# Stepwise edits to a nanobody against a Streptomyces peptidase inhibitor

Target, a peptidase inhibitor from a Streptomyces species (possibly one domain of the protein): MTFAVGGVMTTGTAASASTAGQADHGCESGWVCIYQGWEEWAASTPEHKYYRYGTYKFYNEFDIHMAFNNQTGGAKAYLCRNSNGTNCDKLLVADGVYSVNLTPYNSIKLTP

Starting nanobody (VHH), numbered sequentially along the chain: QVQLQESGGGLVQAGGSLRLSCATSTHNLSNYVMAWFRQAPGKEREFVAVLEWDDDITDYANSVKNRFTISRDNAKNTVYLQMNSLKPEDTAVYYCAAFEVLEGGGYLPGFDNWGQGTQVTVSS

Computed backbone of the complex, before any changes:
């Protein structure tokens, strides 16, 4: 079982505090984050956050999402068509924000 | 640096319509993701609508879905926000923003350009 921290911070006060740090959009340095869409990206409310290198399975992630690779040291994140972290054809480079259709993807793999 | 100038704001009654325009200094809008944001008094700036460089990709804030439409005219280097069925809650300064798309389809946070905004006031 891969460990992933997912969720949306929904309290108004917490959302205001998160937007005060909007430079990282709720995706702290070293993390890779997935957002349901542009609204959640702008509101700094990621759906999922991943930290350690490894493969993290998606469960029913459909349609356009935002992905932010805020890892350090040029570390990479890949979207993979198989849930075991293979058949990876979309690279998310560090510091990059991407709008991606997640329907064909079943995992994300974080690497150095 | 792309320069952005919003226009078309004003006072309108609830239920009415307005069309905002964002004139851009670029001759190549396809290099940018274009978005509208708004800021009501005492609130943080919030997302309204986005049009990605591929015209088939748009997204909207839930509060404006089915009432607002973002579009562009590449010949005029202009982006529009058509606002229908306006509500008092839509009262805000509306900002146009541009996010330069990098090779490979991503963009860098913090390298965005903003207009000065246009006021929209919806009276009940």
């Amino acid at each position: 079982m891969t460990f992933a921290v997912g969720g949306v911070m929904t309290t108004g006060t917490a959302a205001s505090a998160s937007t005060a740090g909007q430079a990282d959009h709720g995706c702290e340095s070293g993390w890779v984050c997935i957002y349901q869409g542009w609204e959640e990206w702008a509101a700094s409310t990621p759906e999922h956050k991943y930290y350690r290198y490894g493969t993290y399975k998606f469960y029913n992630e459909f349609d356009i999402h935002m992905a932010f690779n805020n890892q350090t040291g040029g570390a990479k994140a890949y979207l993979c068509r198989n849930s075991n972290g293979t058949n990876c054809d979309k690279l998310l480079v560090a510091d990059g924000v991407y709008s991606v259709n997640l329907t064909p993807y079943n995992s994300i793999k974080l690497t150095p | 640096q792309v320069q952005l100038q919003e226009s078309g704001g004003g006072l309108v009654q609830a239920g009415g319509s307005l069309r905002l325009s964002c004139a851009t200094s670029t001759h190549n809008l396809s290099n940018y993701v274009m978005a509208w944001f708004r800021q009501a008094p005492g609130k943080e700036r919030e997302f309204v609508a986005v049009l990605e460089w591929d015209d088939d990709i748009t997204d909207y804030a839930n509060s404006v879905k089915n009432r607002f439409t973002i579009s562009r005219d590449n010949a005029k280097n202009t982006v529009y926000l058509q606002m229908n069925s306006l509500k008092p809650e839509d009262t805000a300064v509306y900002y146009c923003a541009a996010f330069e798309v990098l090779e490979g389809g991503g963009y860098l946070p913090g390298f965005d350009n903003w207009g000065q905004g246009t006021q929209v006031t919806v009276s009940s």

All structures and outcomes below were computed by structure prediction and were not tested experimentally.

## Step 1: Y107->H

Y107->H, in the binder's CDR3, caused a large fall in predicted affinity. The tyrosine had rested against target W38, M66 and V97 and shared a backbone hydrogen bond with V97. With histidine, the complex could not be modelled reliably. A smaller, more polar ring probably suited this hydrophobic patch poorly. The starting design remained the parent sequence.

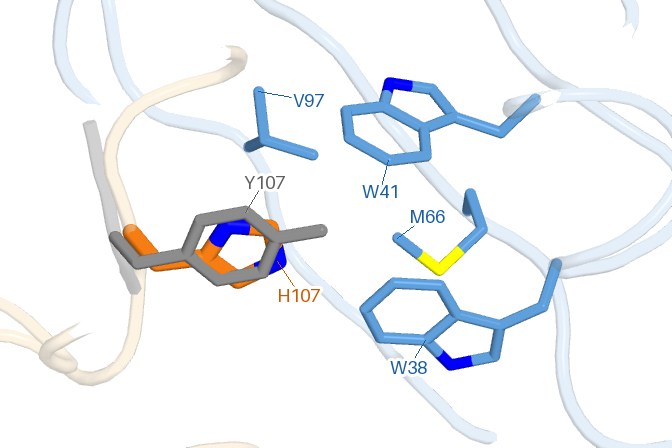
Y107->H near target W38, W41, M66 and V97, with the old side chain in gray, the new one in orange and target residues in blue. These views use one predicted model apiece and draw its polar contacts as dashes; a bond that most other predictions lack is treated as absent in the text.

## Step 2: P109->K

Predicted affinity rose with P109->K in CDR3. Proline had contacted target W41, F68 and V97. In a shifted pose, lysine lay against F68 and D95, hydrogen-bonded to N70 and formed a backbone-to-backbone hydrogen bond with D95. Unlike proline, lysine has a backbone NH to donate and a long, positively charged side chain, both plausible advantages beside an aspartate. This variant became the parent sequence.

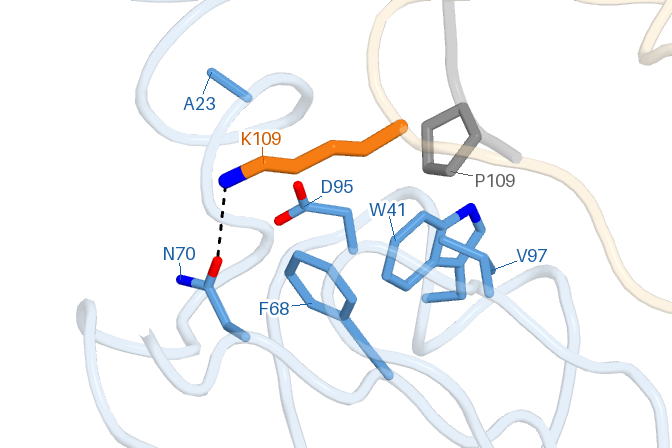
P109->K with target W41, F68, N70, D95 and V97.

## Step 3: L108->A

L108->A in CDR3 made the modelled interaction much weaker and was discarded. Alanine lost the contact that leucine had made with target D95. The pose moved, and binder K109 lost its backbone bond to D95, although binder D59 gained a hydrogen bond to the backbone of target W38. Leucine may have helped to seat this stretch of the loop.

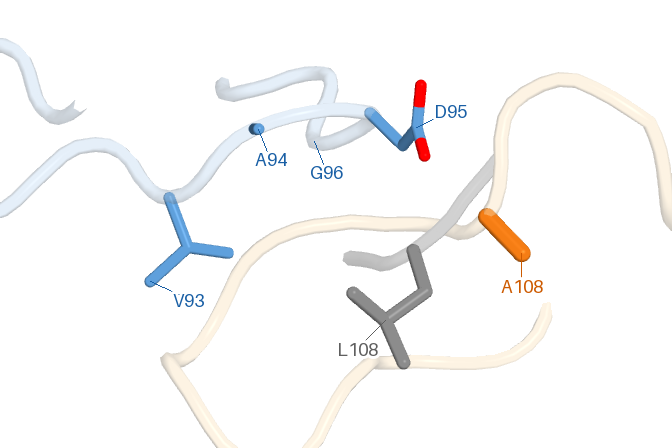
L108->A beside target V93, A94, D95 and G96.

## Step 4: F111->Y

F111->Y in CDR3 left predicted affinity essentially unchanged. Neither ring made lasting contact with the target, so the added hydroxyl had no evident partner there. F111 was retained.

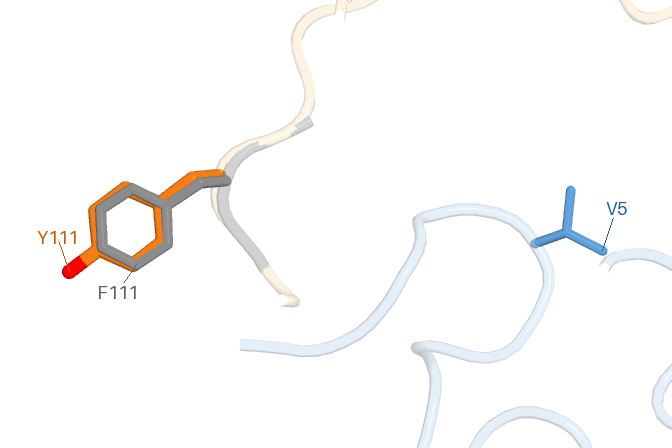
F111->Y with target V5.

## Step 5: K109->G

With K109->G, predicted affinity decreased sharply. The lysine's contacts with target F68, N70 and D95 all disappeared, and glycine only grazed V97 in an altered pose. Even the backbone bond to D95 was lost, suggesting that a side chain was needed to hold the main chain in place. The parent sequence kept K109.

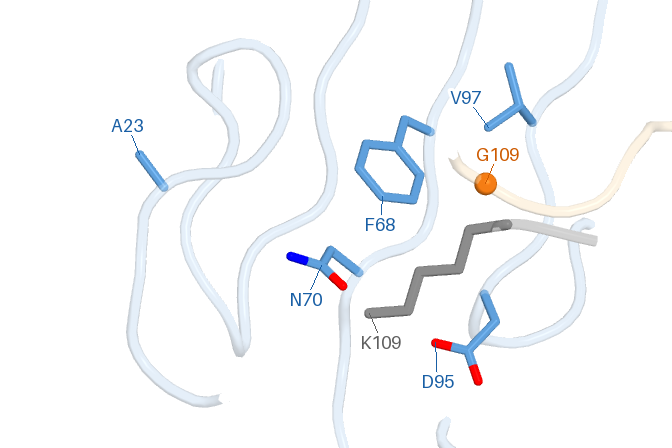
K109->G with target F68, N70, D95 and V97.

## Step 6: V33->L

The CDR1 edit V33->L made no appreciable difference to the modelled interaction. Both residues lay against target W38, so the larger hydrophobic side chain was accommodated without reaching a new partner. It was not carried forward.

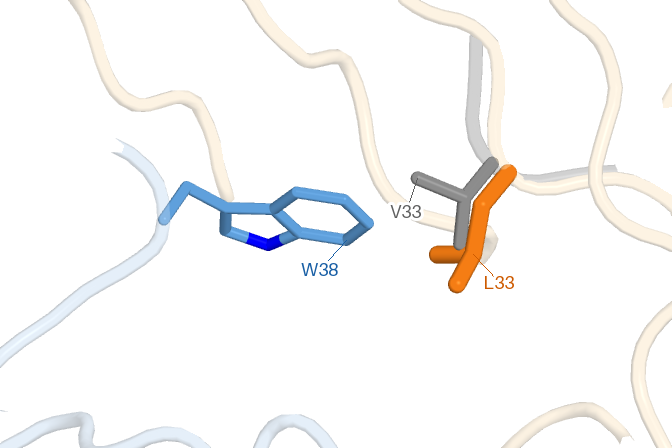
V33->L next to target W38.

## Step 7: L108->Y

L108->Y lowered predicted affinity and was dropped. Tyrosine kept leucine's contact with target D95 and added one with V93, so the contacts alone did not explain the decline. Together with step 3, this suggested a preference for a medium-sized aliphatic residue over either a very small or an aromatic one.

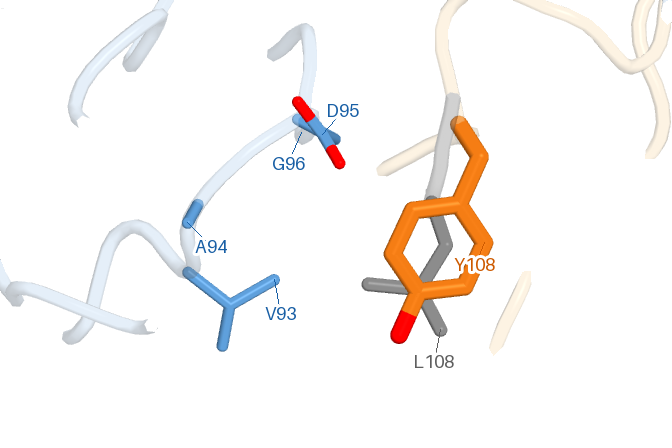
L108->Y beside target V93, A94, D95 and G96.

## Step 8: V50->I

The modelled interaction became far weaker after V50->I in CDR2. Isoleucine contacted target W38 just as valine had, but the binder's pose changed. One possible reading is that the fit against the tryptophan left no room for an extra carbon. V50 stayed in the parent sequence.

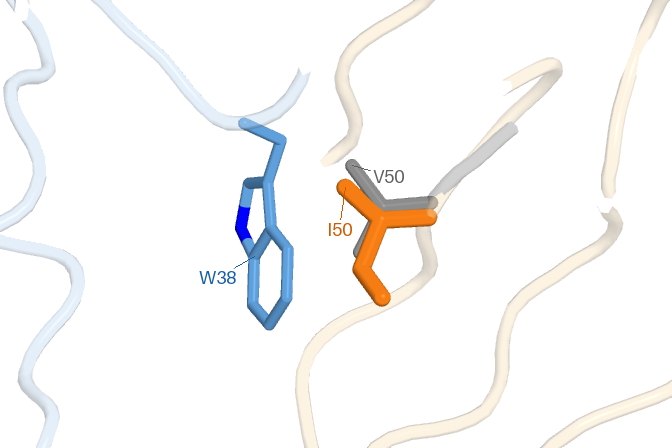
V50->I next to target W38.

## Step 9: G104->Y and Y107->N

Combining G104->Y and Y107->N in CDR3 produced a steep fall in predicted affinity. In the parent sequence, the backbone of G104 had hydrogen-bonded to target K90. Y107 had contacted target W38 and V97, with a hydrogen bond to W41 and a backbone bond to V97. The variant had no dependable pose and was discarded. Losing the large ring at 107 was a plausible cause, given step 1, but the two edits were not separated.

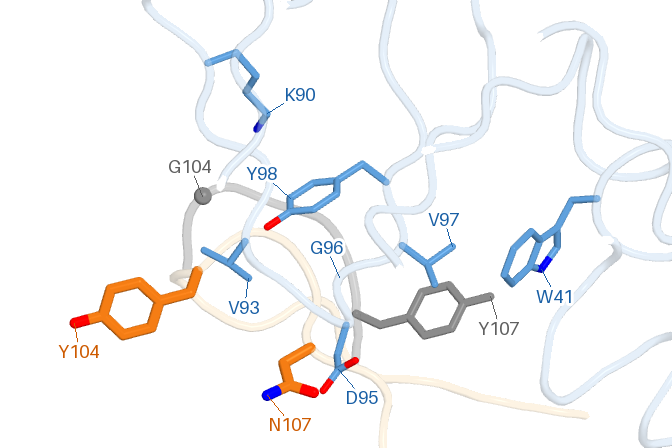
G104->Y and Y107->N laid onto the earlier design's pose, with target W41, K90, V97 and Y98.

## Step 10: V33->A and E103->P

V33->A in CDR1 and E103->P in CDR3 together increased predicted affinity. Alanine only brushed target W38, against which valine had packed, and neither residue at 103 held a contact with the target. As the pose adjusted, binder E52 gained packing against W38 and binder F99 against target W41, while binder Y107 lost its packing against target V97.

The smaller residue may have let W38 settle differently, or proline may have stiffened CDR3, but neither edit was tested alone. Both entered the parent sequence.

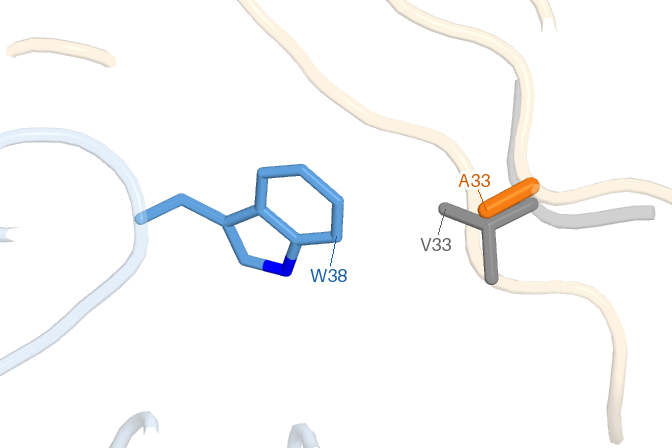
V33->A next to target W38.

## Step 11: Y107->R

Y107->R weakened the modelled interaction and was not kept. Tyrosine had contacted target W38 and bonded to the backbone of V97, whereas arginine only packed against V97. In the new pose, binder A33 moved against W38, but binder E52, L108 and K109 lost their packing against target W38, D95 and F68, respectively. A flexible, charged side chain appeared to be a poor substitute for the ring.

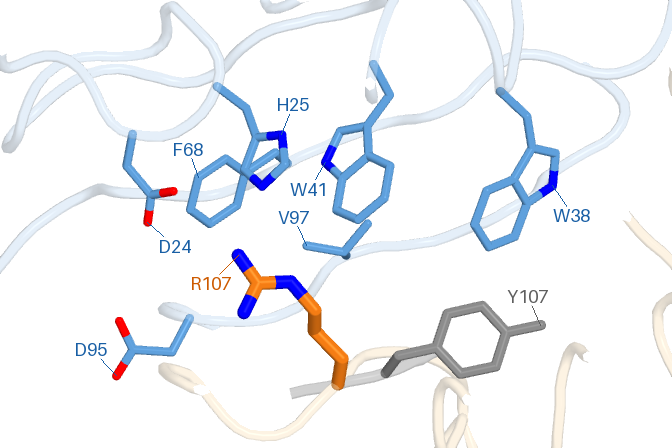
Y107->R with target W38, W41, F68, D95 and V97.

## Step 12: G106->R

Predicted affinity stayed about level with G106->R in CDR3. Glycine had only skimmed target V97 and Y98, while arginine lay against Y98. The pose shifted, and binder D59 gained packing and a hydrogen bond with target W38. However, binder L108 lost contact with target D95, and binder K109 lost its hydrogen bonds to N70 and the D95 backbone. Gains and losses may have cancelled, and G106 was retained.

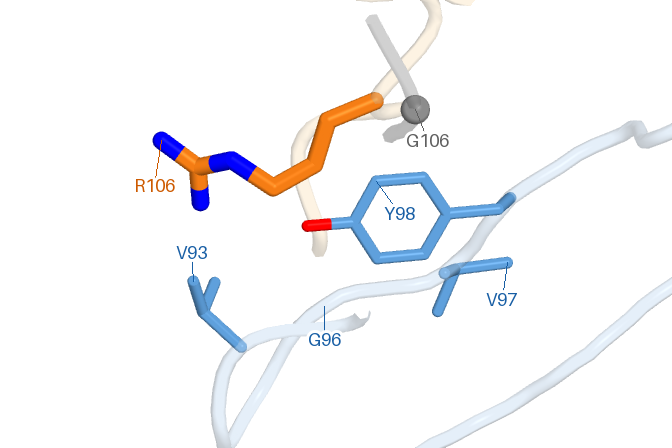
G106->R with target V93, G96, V97 and Y98.

## Step 13: Y107->F

The modelled interaction grew stronger with Y107->F. Phenylalanine preserved the contact with target W38 and the backbone bond to V97, and added packing against W41 and V97. With the accompanying change of pose, binder A33 gained packing against W38 and binder E52 lost it.

Removing the hydroxyl probably let the ring sit more snugly among these nonpolar side chains, consistent with the poorer predictions for histidine and arginine. F107 joined the parent sequence.

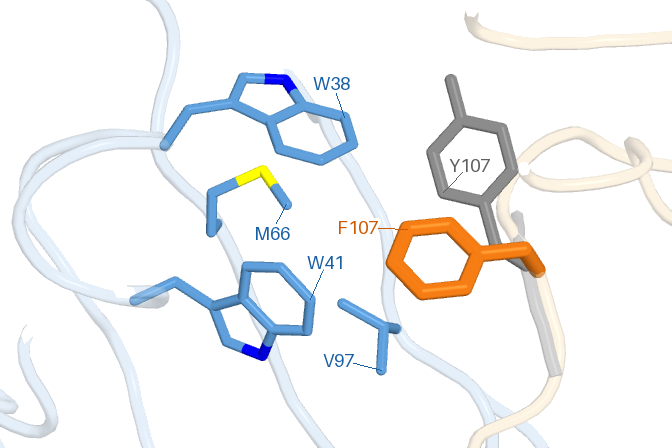
Y107->F with target W38, W41, M66 and V97.

## Step 14: K109->R

K109->R had no clear effect on predicted affinity. In this parent sequence, lysine formed salt bridges with target D24 and D95, alongside its packing against F68 and D95 and its hydrogen bonds to N70 and the D95 backbone. Arginine reproduced all of these, suggesting that either long, positively charged side chain could serve. K109 was kept.

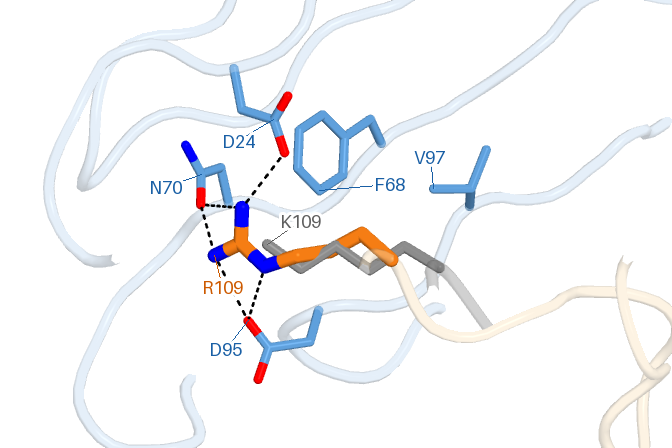
K109->R with target D24, F68, N70, D95 and V97.

## Step 15: G104->K

After G104->K, the modelled interaction was about as strong as before. The hydrogen bond to target K90 came from the binder's backbone and survived the edit, so it did not require glycine. The lysine side chain added no contact and was not adopted.

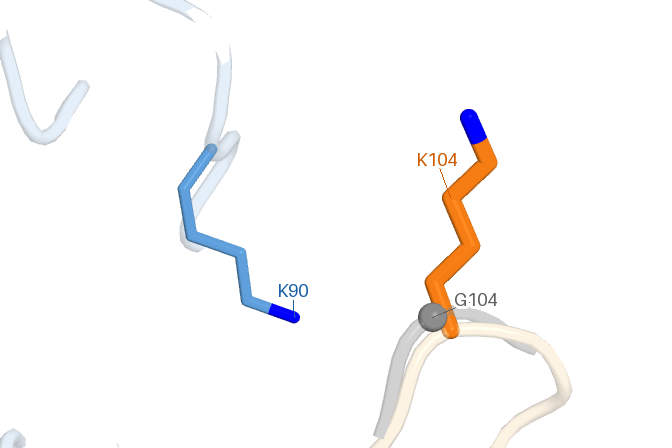
G104->K near target K90.

## Step 16: D54->I

D54->I in CDR2 barely altered predicted affinity. Neither residue engaged the target consistently, which probably explained why exchanging an acidic side chain for a hydrophobic one mattered so little. The parent sequence was unchanged.

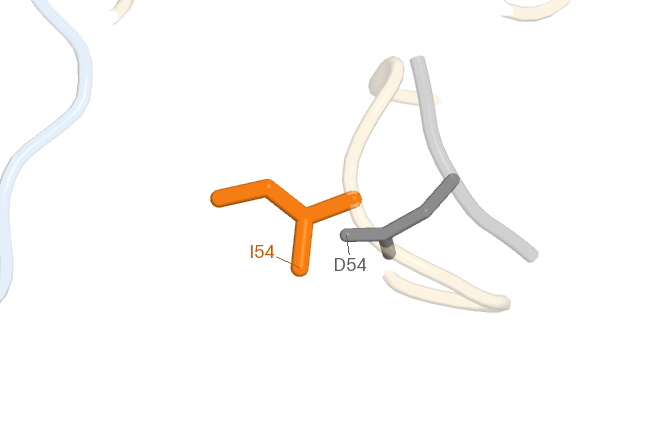
D54->I, with no target residue close enough to be drawn.

## Step 17: E52->I and K109->F

Predicted affinity fell substantially when E52->I in CDR2 was paired with K109->F in CDR3. Glutamate had hydrogen-bonded to target W38 and S99, whereas isoleucine made only marginal contact with S99. Phenylalanine at 109 kept the backbone bond to target D95 and lay against A23, D24, H25 and F68, but lacked lysine's salt bridges and its hydrogen bond to N70. The pose also moved, bringing binder F107 against target M66.

The added packing apparently did not make up for the lost polar interactions, although the share of each edit was unknown. Both were discarded.

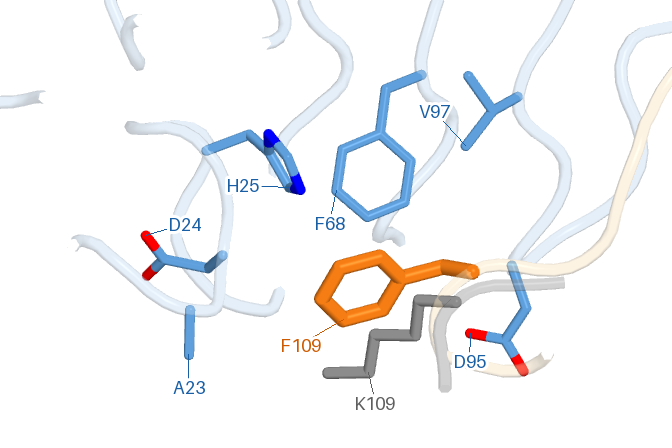
K109->F with target A23, D24, H25, F68 and D95, shown with the old binder laid onto the new pose.

## Step 18: G106->R

G106->R, now made in the parent sequence carrying F107, decreased predicted affinity. Arginine packed against target G96 and Y98, replacing glycine's faint contacts with V97 and Y98. In the shifted pose, binder I57, D59 and A61 met target I64, W38 and E39, respectively. As in step 12, binder L108 lost its contact with target D95, and binder K109 lost its hydrogen bonds to N70 and the D95 backbone.

Arginine thus seemed to unseat the neighbouring residues in both backgrounds, but the contacts did not show why the cost was greater here. G106 was retained.

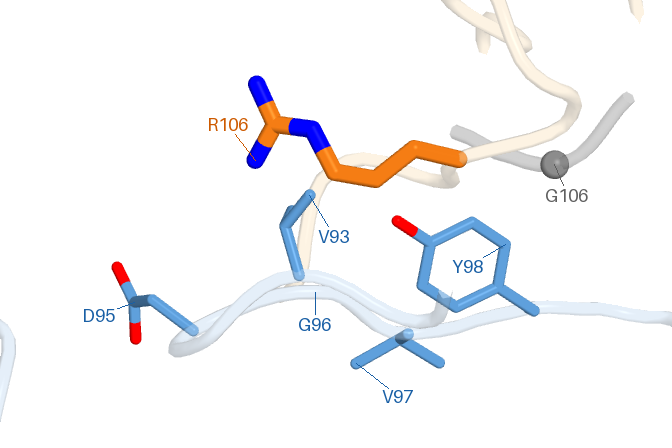
G106->R with target D95, G96, V97 and Y98.

## Step 19: L102->W

L102->W in CDR3 left the modelled interaction much the same, despite a change of pose. Leucine had lightly touched target V93 and Y98, and tryptophan found no stable contact. The position appeared peripheral, and the edit was not kept.

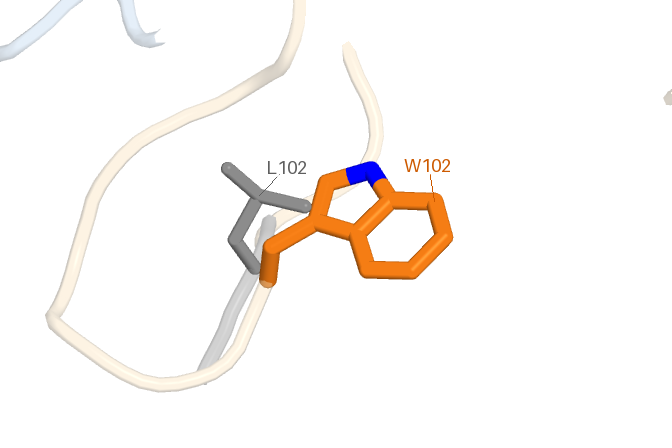
L102->W with the old binder laid onto the new pose and no target residue close enough to be drawn.

## Final design and preferences of the target

The best design was the parent sequence from step 13, carrying V33->A, E103->P, Y107->F and P109->K. Its predicted affinity was far higher than that of the starting design, and its interface was modelled with confidence.

Final sequence: QVQLQESGGGLVQAGGSLRLSCATSTHNLSNYAMAWFRQAPGKEREFVAVLEWDDDITDYANSVKNRFTISRDNAKNTVYLQMNSLKPEDTAVYYCAAFEVLPGGGFLKGFDNWGQGTQVTVSS

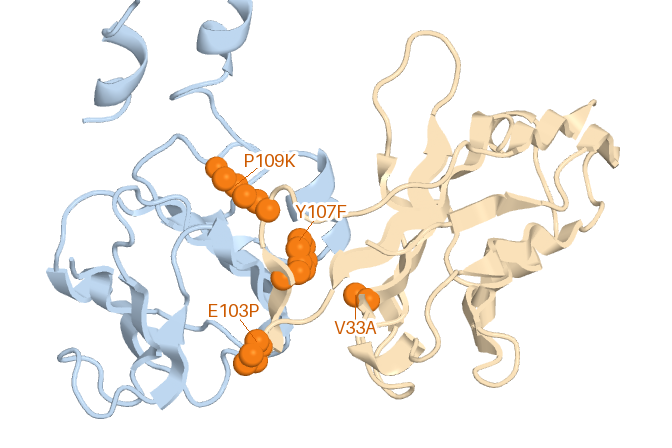
The whole final complex, with the target in pale blue, the binder in pale orange and side chains that differ from the start as orange spheres.

The predictions favored a close, largely hydrophobic fit around target W38 and W41. Binder A33, F47, V50, F99 and F107 surrounded W38, with F99 and F107 also reaching W41. Phenylalanine was the preferred residue at 107, where it also packed against target V97 and bonded to its backbone. Valine was preferred to isoleucine at 50, while 33 was more tolerant, and alanine there was favored only as tested, alongside P103.

Around target D24, F68, N70 and D95, the predictions favored lysine or arginine at binder position 109, supported by leucine at 108 and glycine at 106. Binder E52 supplied hydrogen bonds to target W38 and S99, though its contribution was never isolated. Backbone hydrogen bonds from binder N62 and G104 to target E39 and K90, and packing of binder F37 against target A42, completed the modelled interface.

The predictions argued against histidine or arginine at 107, alanine or tyrosine at 108, glycine or proline at 109, and arginine at 106. They also disfavored replacing both E52 and K109 with hydrophobic residues. The single edits at binder positions 54, 102, 104 and 111 made little predicted difference.